Fitting a nanobody to the helical surface of MiaE

A tryptophan sits among alanines and charged side chains on a helical patch of the target, a tRNA-(ms2io6A)-hydroxylase (MiaE)-like protein. The binder is a 113-residue nanobody. Every structure here is a computed model, and every change in binding is a prediction that no experiment has checked.

Target sequence: MARWFARRRRPGTQTPRLRSREDAVQATRVDLHELAPSTADYLGQVAQLQLGFFMTLSFAVEHAPNDADRETVAEAAATALRKHQALLAWLRRTSDDPGAVLEPYARTRDEFQAILRTGTWDELLLGVLVARGFLDEFFAQLARGLDGADARDLAAIVAPGPEEDPLVGILHRVIATHPERASTLAMWGRRLLGDTMLVARSALVTESKALPDDARVEPVYTELIANHTRRMDALGLTA

Starting nanobody: DVQLQASGGGSVQAGGSLRLSCVASQNIDSFYFMGWYRQVPGSQRERVALIFLDNLNYAGSVEGRFTISRDNAKNSIYLQMNNLKPEDSAVYYCRALGDDDYWGQGTQVTVSS

Predicted complex (target, then binder):
């Protein structure tokens, strides 16, 4: 089992929840330096995740129901590809063997990509919106914990842009046109958030090399979950 | 071979403004990101501002005072520096990451109190 999916949410594990709006703001005070992987492990994981988003969105481009949506999804794919290329250029500057840094994370990329592609076209787009929205922000915040001044510039490459994700417009129209889809999409989004949080947790380092327990990661997740809720609310979907 | 030409430095009194320019020898759309860094002698270069796609990133010490922008038609990025302080004195370098990591020669900014 790939490390991203080595563990489902166990019985008795507390579901991450916002304690209050003050707690959500304070979650950004967690010292990410203690949780960040090496810069090489960071680059390998994030470069492979961005390539996976590109591959999944490229599949969605091919299967788009019309050319307007195809163009929108192609732009989303292009953003993921540009992030991958910038991370790979960074890696080539800092490593003699970029392939060796990337290779350990290829299977996990493929396994997560396979999960994203299990549903219908609209479910695939929602899954990418959920996963990319969460992971781009998570890894941008995690980059602040990396050693070296240049490593922190990686946050600027990975972070979501200030503009609304282009997939939101498509999904809003799909839900408005087919309101019977809302329940299924909401359920899918909640499932994908769970899988996405396992991927994010697997990137964190502990002294024992074991995955951190929920109490250590909960403050990191509080702001990210709030932002996920806002993205789902924008679509009229319950988080 | 990529050339980055930084210009616009100079001497100014505290509270003043300067505008830095960096002209690239090729289309700046071909770079993954571009930005401005600065260095005081004896210190490491520090990030001042970066552009990646539509994402703008600023050092905390300059946020609200400096604005990075680009003009694709002129293959240029700019740094508008307002309300300058003596601690902003440094050599400012333009950077572009593409197939390789490119740096300009730098332009001196001196802010007197």
């Amino acid at each position: 089992m790939a490390r991203w999916f080595a563990r489902r949410r166990r019985p008795g594990t507390q579901t991450p929840r916002l304690r209050s709006r003050e707690d959500a703001v304070q979650a950004t005070r967690v010292d990410l330096h203690e949780l960040a992987p090496s810069t090489a492990d960071y680059l390998g994981q994030v470069a492979q995740l961005q390539l996976g988003f590109f591959m999944t969105l490229s599949f969605a481009v091919e299967h788009a129901p019309n050319d307007a949506d195809r163009e929108t999804v192609a732009e989303a794919a292009a953003t993921a590809l540009r992030k991958h290329q910038a991370l790979l250029a960074w890696l080539r500057r800092t490593s003699d063997d970029p392939g060796a840094v990337l290779e350990p994370y290829a299977r996990t990329r493929d396994e997560f990509q396979a999960i994203l592609r299990t549903g219908t076209w609209d479910e695939l787009l929602l899954g990418v919106l959920v996963a990319r929205g969460f992971l781009d922000e998570f890894f941008a915040q995690l980059a602040r914990g990396l050693d070296g001044a240049d490593a922190r510039d990686l946050a600027a490459i990975v972070a979501p842009g200030p503009e609304e994700d282009p997939l939101v417009g498509i999904l809003h129209r799909v839900i408005a046109t087919h309101p019977e889809r809302a329940s299924t999409l909401a359920m899918w989004g909640r499932r994908l958030l769970g899988d996405t949080m396992l991927v994010a947790r697997s990137a964190l380092v502990t002294e024992s090399k074991a995955l951190p327990d929920d109490a250590r990661v909960e403050p990191v997740y509080t702001e990210l979950i709030a932002n996920h809720t806002r993205r789902m609310d924008a679509l009229g979907l319950t988080a | 071979d990529v050339q980055l030409q930084a210009s616009g430095g100079g001497s100014v009194q505290a509270g003043g403004s300067l505008r830095l320019s960096c002209v690239a020898s090729q289309n700046i759309d071909s770079f993954y990101f571009m930005g401005w860094y600065r260095q005081v002698p004896g210190s490491q270069r520090e990030r001042v501002a970066l552009i990646f796609l539509d994402n703008l990133n600023y050092a905390g010490s300059v946020e609200g005072r400096f604005t990075i922008s680009r003009d694709n038609a002129k293959n240029s990025i700019y740094l508008q520096m307002n309300n300058l302080k003596p601690e902003d004195s440094a050599v400012y370098y333009c950077r572009a990451l593409g197939d390789d990591d490119y740096w300009g020669q730098g332009t001196q900014v001196t802010v007197s109190s």

Numbering runs sequentially along each chain and follows no antibody scheme. The tryptophan is the target's Trp90, on a helical stretch from Arg82 to Arg93. The site also takes in the helical Asp153, Ala156 and Ile157, and a loop from Ala159 to Glu163. The nanobody meets it with its three binding loops, CDR1, CDR2 and CDR3, while framework residues Tyr37 and Arg47 make a hydrogen bond and a salt bridge to the target's Asp153. Each round tries one replacement on the running best, beginning with the starting nanobody.

Problem: Would you expect F52I, in CDR2, to loosen the nanobody's hold on the target?

Solution: Yes, the predicted hold is far looser, and the replacement is dropped. Phe52 rests against the target's Lys83, Ala86 and Ile157, spanning both helical stretches. With isoleucine, the model cannot place the nanobody reliably. A broad, flat ring probably bridges this gap better than a short, branched chain.

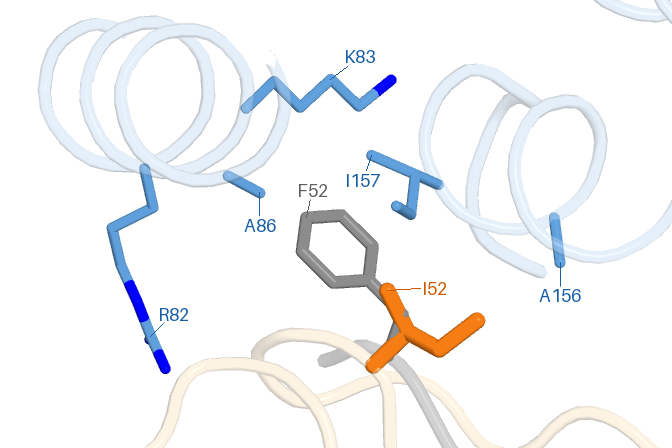
F52I near the target's Lys83, Ala86 and Ile157, with the old side chain gray, the new one orange and target residues blue. Throughout, dashed lines are the polar contacts of just the one model drawn; only those that persist from model to model count as bonds in the text.

Problem: Does the D29S variant, altered in CDR1, bind more tightly or more loosely than the running best?

Solution: Neither; it is predicted to bind about as well, and is not kept. Asp29 only grazes the target's Arg82, and serine makes no lasting contact. The binder's Leu50 picks up the target's Ala156, to no evident benefit. The negative charge at position 29 seems to contribute little.

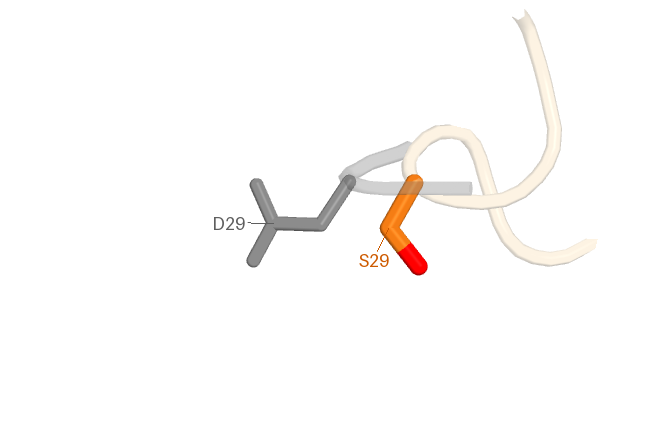
D29S, with no target residue near enough to be drawn.

Problem: If we introduce F31L, also in CDR1, does binding go down?

Solution: No, predicted binding goes up, and this becomes the running best. Phe31 just brushes the target's Arg82, and leucine has no steady partner, so the gain seems indirect. The binder's Leu50 meets the target's Ala156, as it did with D29S, and the binder's Asp54 no longer lies close to the like-charged target Glu163. Easing that repulsion may help.

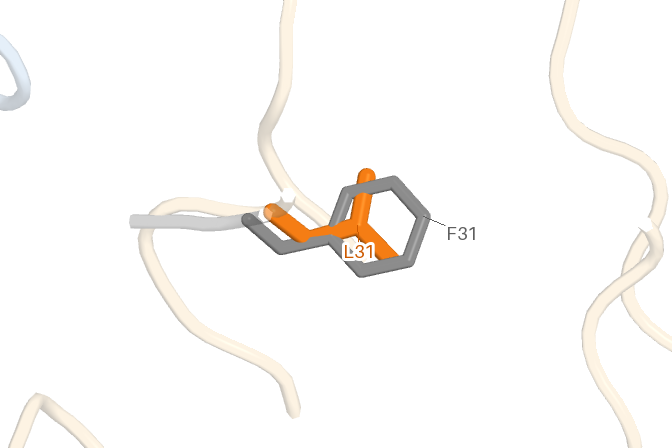
F31L, with no target residue within drawing range.

Problem: Would you expect F33A, in CDR1, to weaken the hold?

Solution: No, the modelled hold is about the same, and the running best stands. Phe33 lies against the target's Trp90 and Ile157, and alanine keeps neither contact. The binder's Tyr32 also leaves the target's Gln85, Ala86 and Ala89. Meanwhile, the binder's Leu31 settles against the target's Arg82 and Gln85, and its Leu97 against Arg93, which may offset the losses.

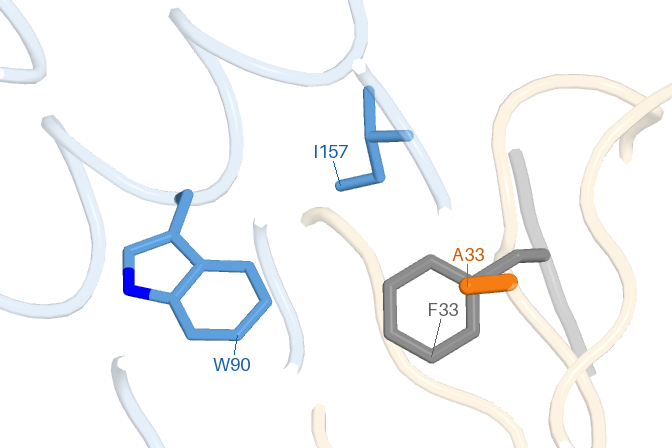
F33A beside the target's Trp90 and Ile157.

Problem: Is binding tighter or looser with L97I, in CDR3?

Solution: Looser, by prediction, so Leu97 stays. Leucine touches the target's Ala89, whereas isoleucine touches Trp90 and Arg93. In the binder's CDR1, Tyr32 loses its contacts and Leu31 gains some, much as in the previous round, while Phe33 reaches the target's Asp153. These exchanges do not clearly explain the loss, though branching next to the backbone may be awkward here.

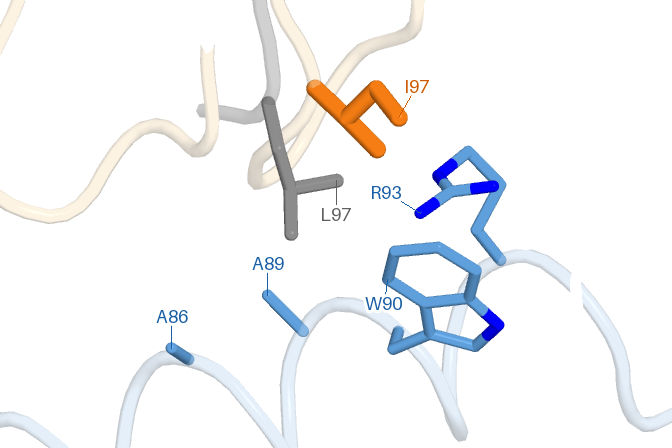
L97I with the target's Ala89, Trp90 and Arg93.

Problem: If we make N57I in CDR2, does binding fall?

Solution: Yes, computed binding drops, and the replacement is set aside. Both side chains touch the target's Ala156, so the differences lie elsewhere. The binder's Tyr37 and Arg47 lose their snug fit against the target's Asp153, and its Leu50 leaves Ala156. The binder's Asp54 again approaches the target's Glu163. A new hydrogen bond from the binder's Asn55 to the Ala156 backbone apparently cannot make up for this.

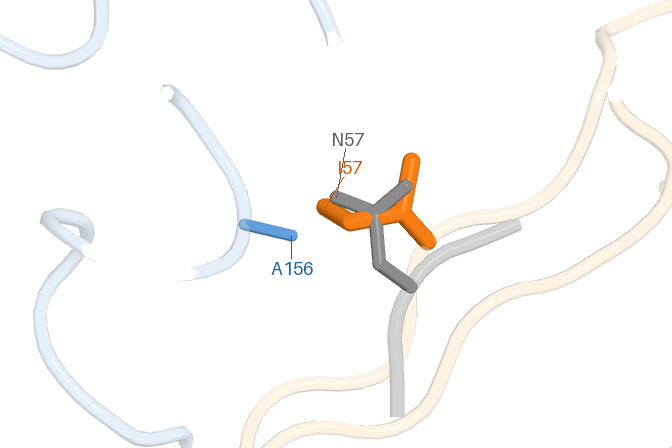
N57I next to the target's Ala156.

Problem: Would you expect Y32V, in CDR1, to loosen the grip?

Solution: Yes, the predicted grip is much looser, and Tyr32 is retained. Tyrosine lies along the target's Gln85, Ala86 and Ala89, while valine only skims Arg82. Lost surface is the obvious explanation, but F33A shed the same tyrosine contacts without penalty. The ring may also help shape CDR1.

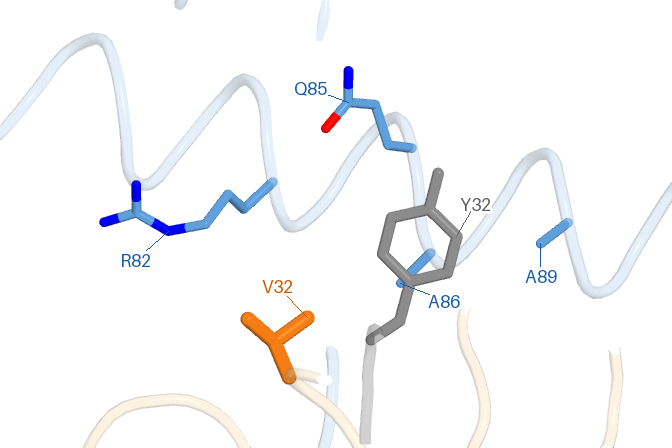
Y32V alongside the target's Arg82, Gln85, Ala86 and Ala89.

Problem: How does N55W, in CDR2, compare with the running best?

Solution: It is predicted to bind far more loosely and is discarded. Asn55 makes a hydrogen bond to the backbone of the target's Ala159. With tryptophan, no dependable arrangement of the complex emerges. A bulky ring is probably a poor substitute for a small amide against this loop.

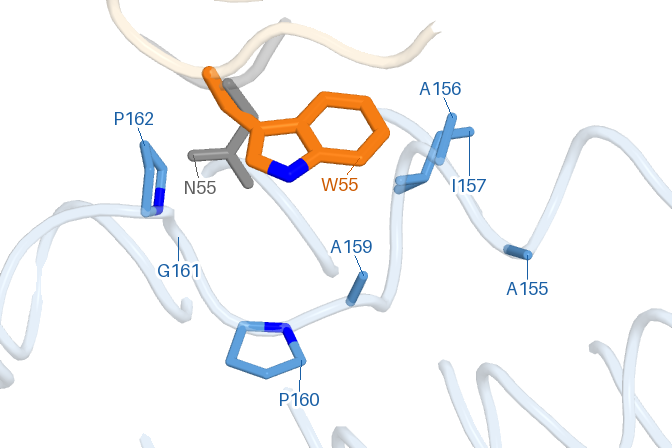
N55W, overlaid on the earlier design's pose, near the target's Ala156, Ala159 and Pro162.

Problem: If we introduce D54K, in CDR2, does binding go down?

Solution: No, it rises in the model, and D54K joins F31L in the running best. Asp54 has only a glancing contact with the target's Pro162. Lysine reaches the target's Glu163, lies against it and forms a salt bridge. A long, positive side chain appears to turn a potential repulsion into an attraction.

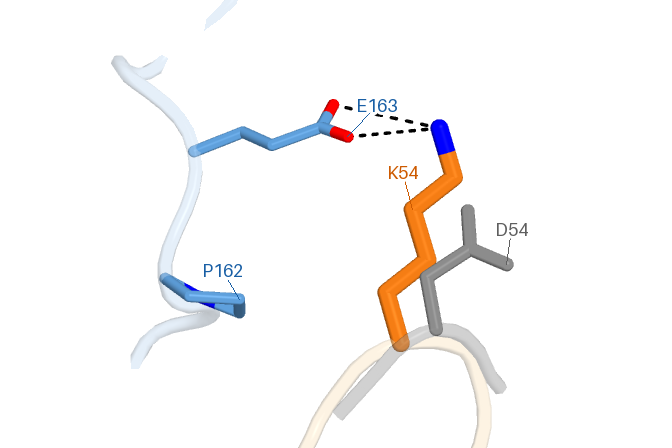
D54K by the target's Pro162 and Glu163.

Problem: Would you expect K54N, at the same position, to loosen the hold?

Solution: Yes, the computed hold loosens, so Lys54 remains. Asparagine is short and neutral, loses the salt bridge, and scarcely reaches the target's Pro162 and Glu163. This suggests that lysine does more than remove a negative charge: its own charge and reach count.

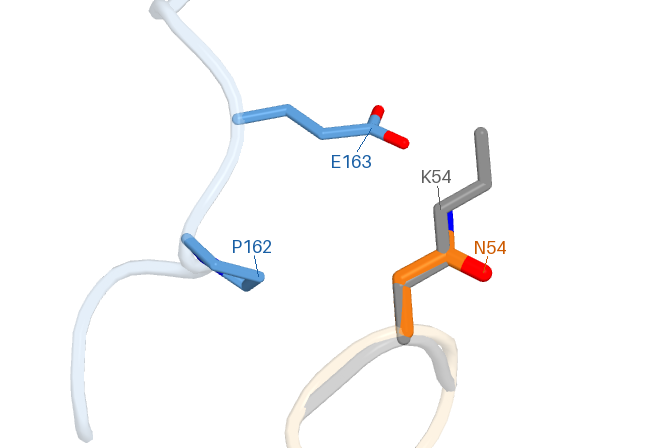
K54N by the target's Pro162 and Glu163.

Problem: Does the N55D variant, altered in CDR2, bind more tightly or more loosely?

Solution: Much more loosely, according to the prediction, and it is not kept. Aspartate touches the target's Pro162 but loses the hydrogen bond to the Ala159 backbone. It is nearly the size of asparagine, so bulk is an unlikely cause. Asparagine can donate a hydrogen bond to a backbone carbonyl, which a charged aspartate cannot.

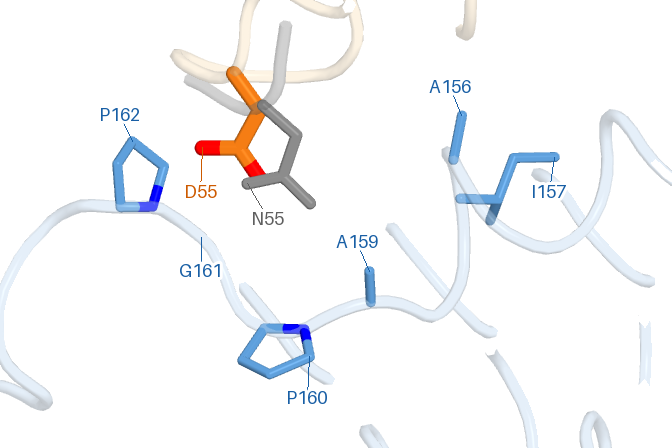
N55D near the target's Ala159, Pro160, Gly161 and Pro162.

Problem: If we try N55L instead, does binding fall?

Solution: Yes, predicted binding falls steeply, and Asn55 stays. Leucine cannot make the bond to the target's Ala159 backbone, and the model finds no trustworthy placement for the nanobody. Aromatic, acidic and aliphatic replacements all fare poorly here, which points to the amide itself as what matters.

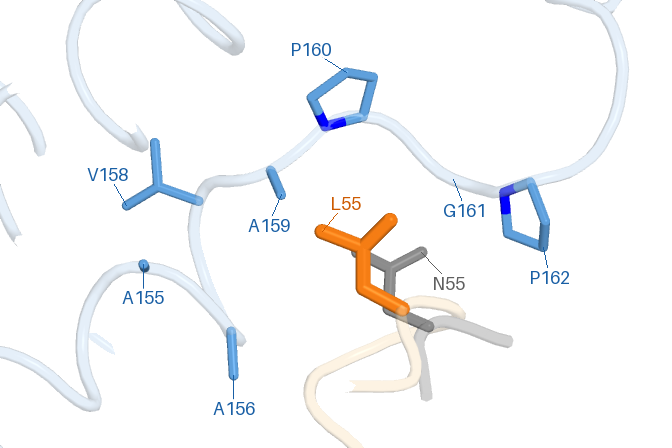
N55L, overlaid on the earlier design's pose, near the target's Ala156, Ala159 and Pro162.

Problem: Would you expect D101Y, in CDR3, to weaken the hold?

Solution: Yes, the modelled hold is far weaker, and the replacement is dropped. Asp101 lies against the target's Arg93 and forms a salt bridge with it. Tyrosine touches Trp90 and Arg93 but has no charge to offer, and the bridge from the binder's Lys54 to the target's Glu163 disappears too. The added aromatic contact seems poor compensation for the lost charge pairing.

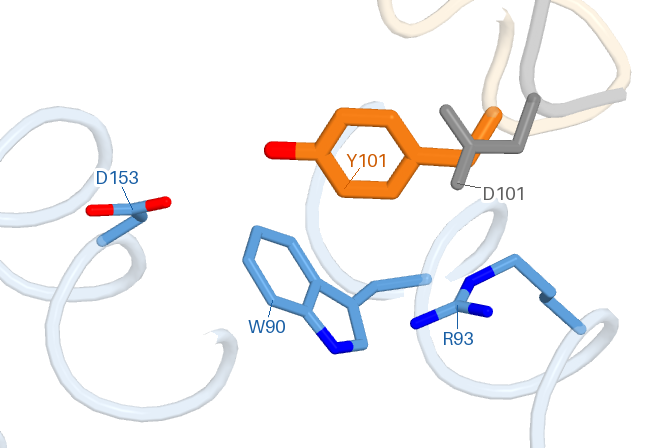
D101Y with the target's Trp90, Arg93 and Asp153.

Problem: Is binding tighter or looser with F33L, in CDR1?

Solution: Far tighter, by prediction, and the running best now carries F31L+F33L+D54K. Phenylalanine touches the target's Trp90 and Ile157, whereas leucine nestles against Asp153 and Ile157. The binder's Asn55 adds a hydrogen bond to the target's Ala156 backbone. As with F33A, the binder's Leu31 meets the target's Arg82 and Gln85 while Tyr32 withdraws. Leucine may allow that same shift while keeping the Ile157 contact that alanine gives up.

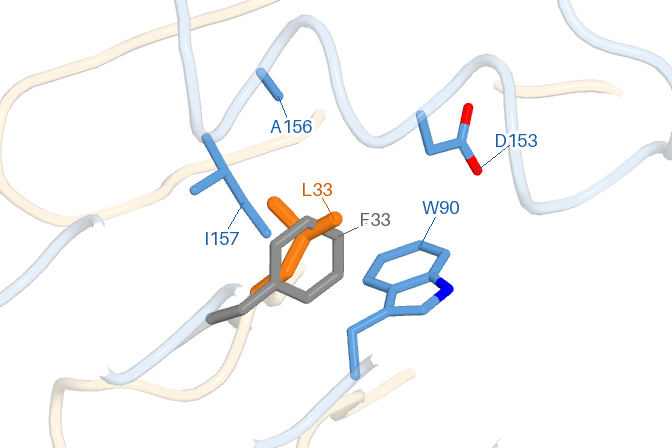
F33L among the target's Trp90, Asp153, Ala156 and Ile157.

Problem: If we follow with L33T, does binding go down?

Solution: Yes, computed binding drops sharply, so Leu33 is kept. Threonine loses the contact with the target's Asp153 and hardly reaches Ile157. Like alanine, it is probably too short to fill the space that leucine occupies, and it is more polar as well.

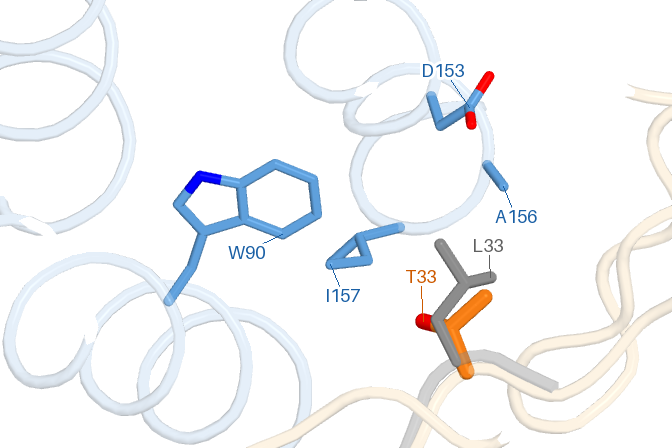
L33T among the target's Trp90, Asp153, Ala156 and Ile157.

Problem: Would you expect L97Q, in CDR3, to loosen the hold?

Solution: No, the predicted hold is essentially unchanged, and the running best stands. Leu97 now lies against the target's Trp90 and Arg93, and glutamine keeps only Trp90. The binder's Asp101 regains a salt bridge to Arg93, absent in the running best, which may balance the loss. Position 97 can evidently take a polar side chain, and glutamine, like leucine, does not branch next to the backbone.

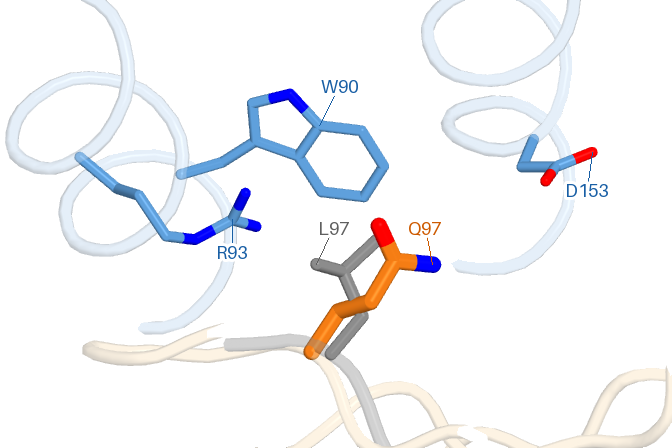
L97Q with the target's Trp90, Arg93 and Asp153.

The best design overall is F31L+F33L+D54K. It is predicted to bind far better than the starting nanobody, and its interface is modelled with confidence.

Final nanobody: DVQLQASGGGSVQAGGSLRLSCVASQNIDSLYLMGWYRQVPGSQRERVALIFLKNLNYAGSVEGRFTISRDNAKNSIYLQMNNLKPEDSAVYYCRALGDDDYWGQGTQVTVSS

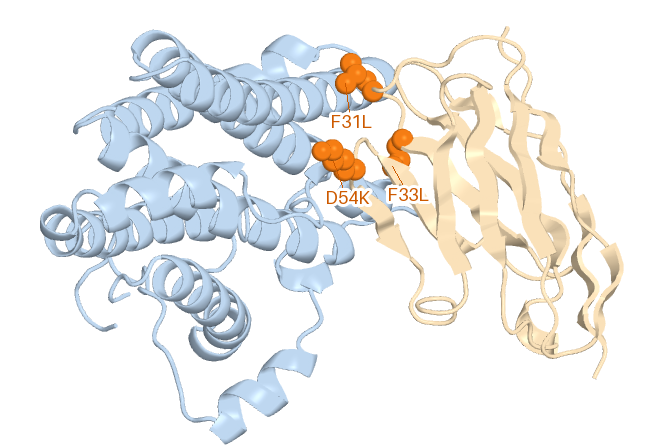
The whole final complex, with the target pale blue, the binder pale orange and the side chains that differ from the start as orange spheres.

What does this target want from a binder? At the centre, the predictions favor nonpolar side chains of the right shape around the target's Ile157: phenylalanine at binder position 52 and leucine at 33. Along the target's loop, they favor an asparagine at 55, bonding to the backbone of Ala156 and Ala159, and a lysine at 54, pairing with Glu163. Leucine is preferred to phenylalanine at 31, where it ends up against the target's Arg82 and Gln85.

The final model also pairs the binder's Tyr37 and Arg47 with the target's Asp153, Arg95 with Asp150, and Asp99 with Arg92, though no round tests these binder positions. The binder's Tyr32 and Asp101 look worth keeping, with some doubt about why: in the final model Tyr32 has left the helix, and Asp101 sits near the like-charged target Asp150. Serine at 29 and glutamine at 97 are tolerated.

The predictions argue against short side chains at binder position 33, an acidic or short neutral residue at 54, and giving up the amide at 55. They also disfavor every replacement tried that branches next to the backbone: valine at 32, threonine at 33, and isoleucine at 52, 57 or 97.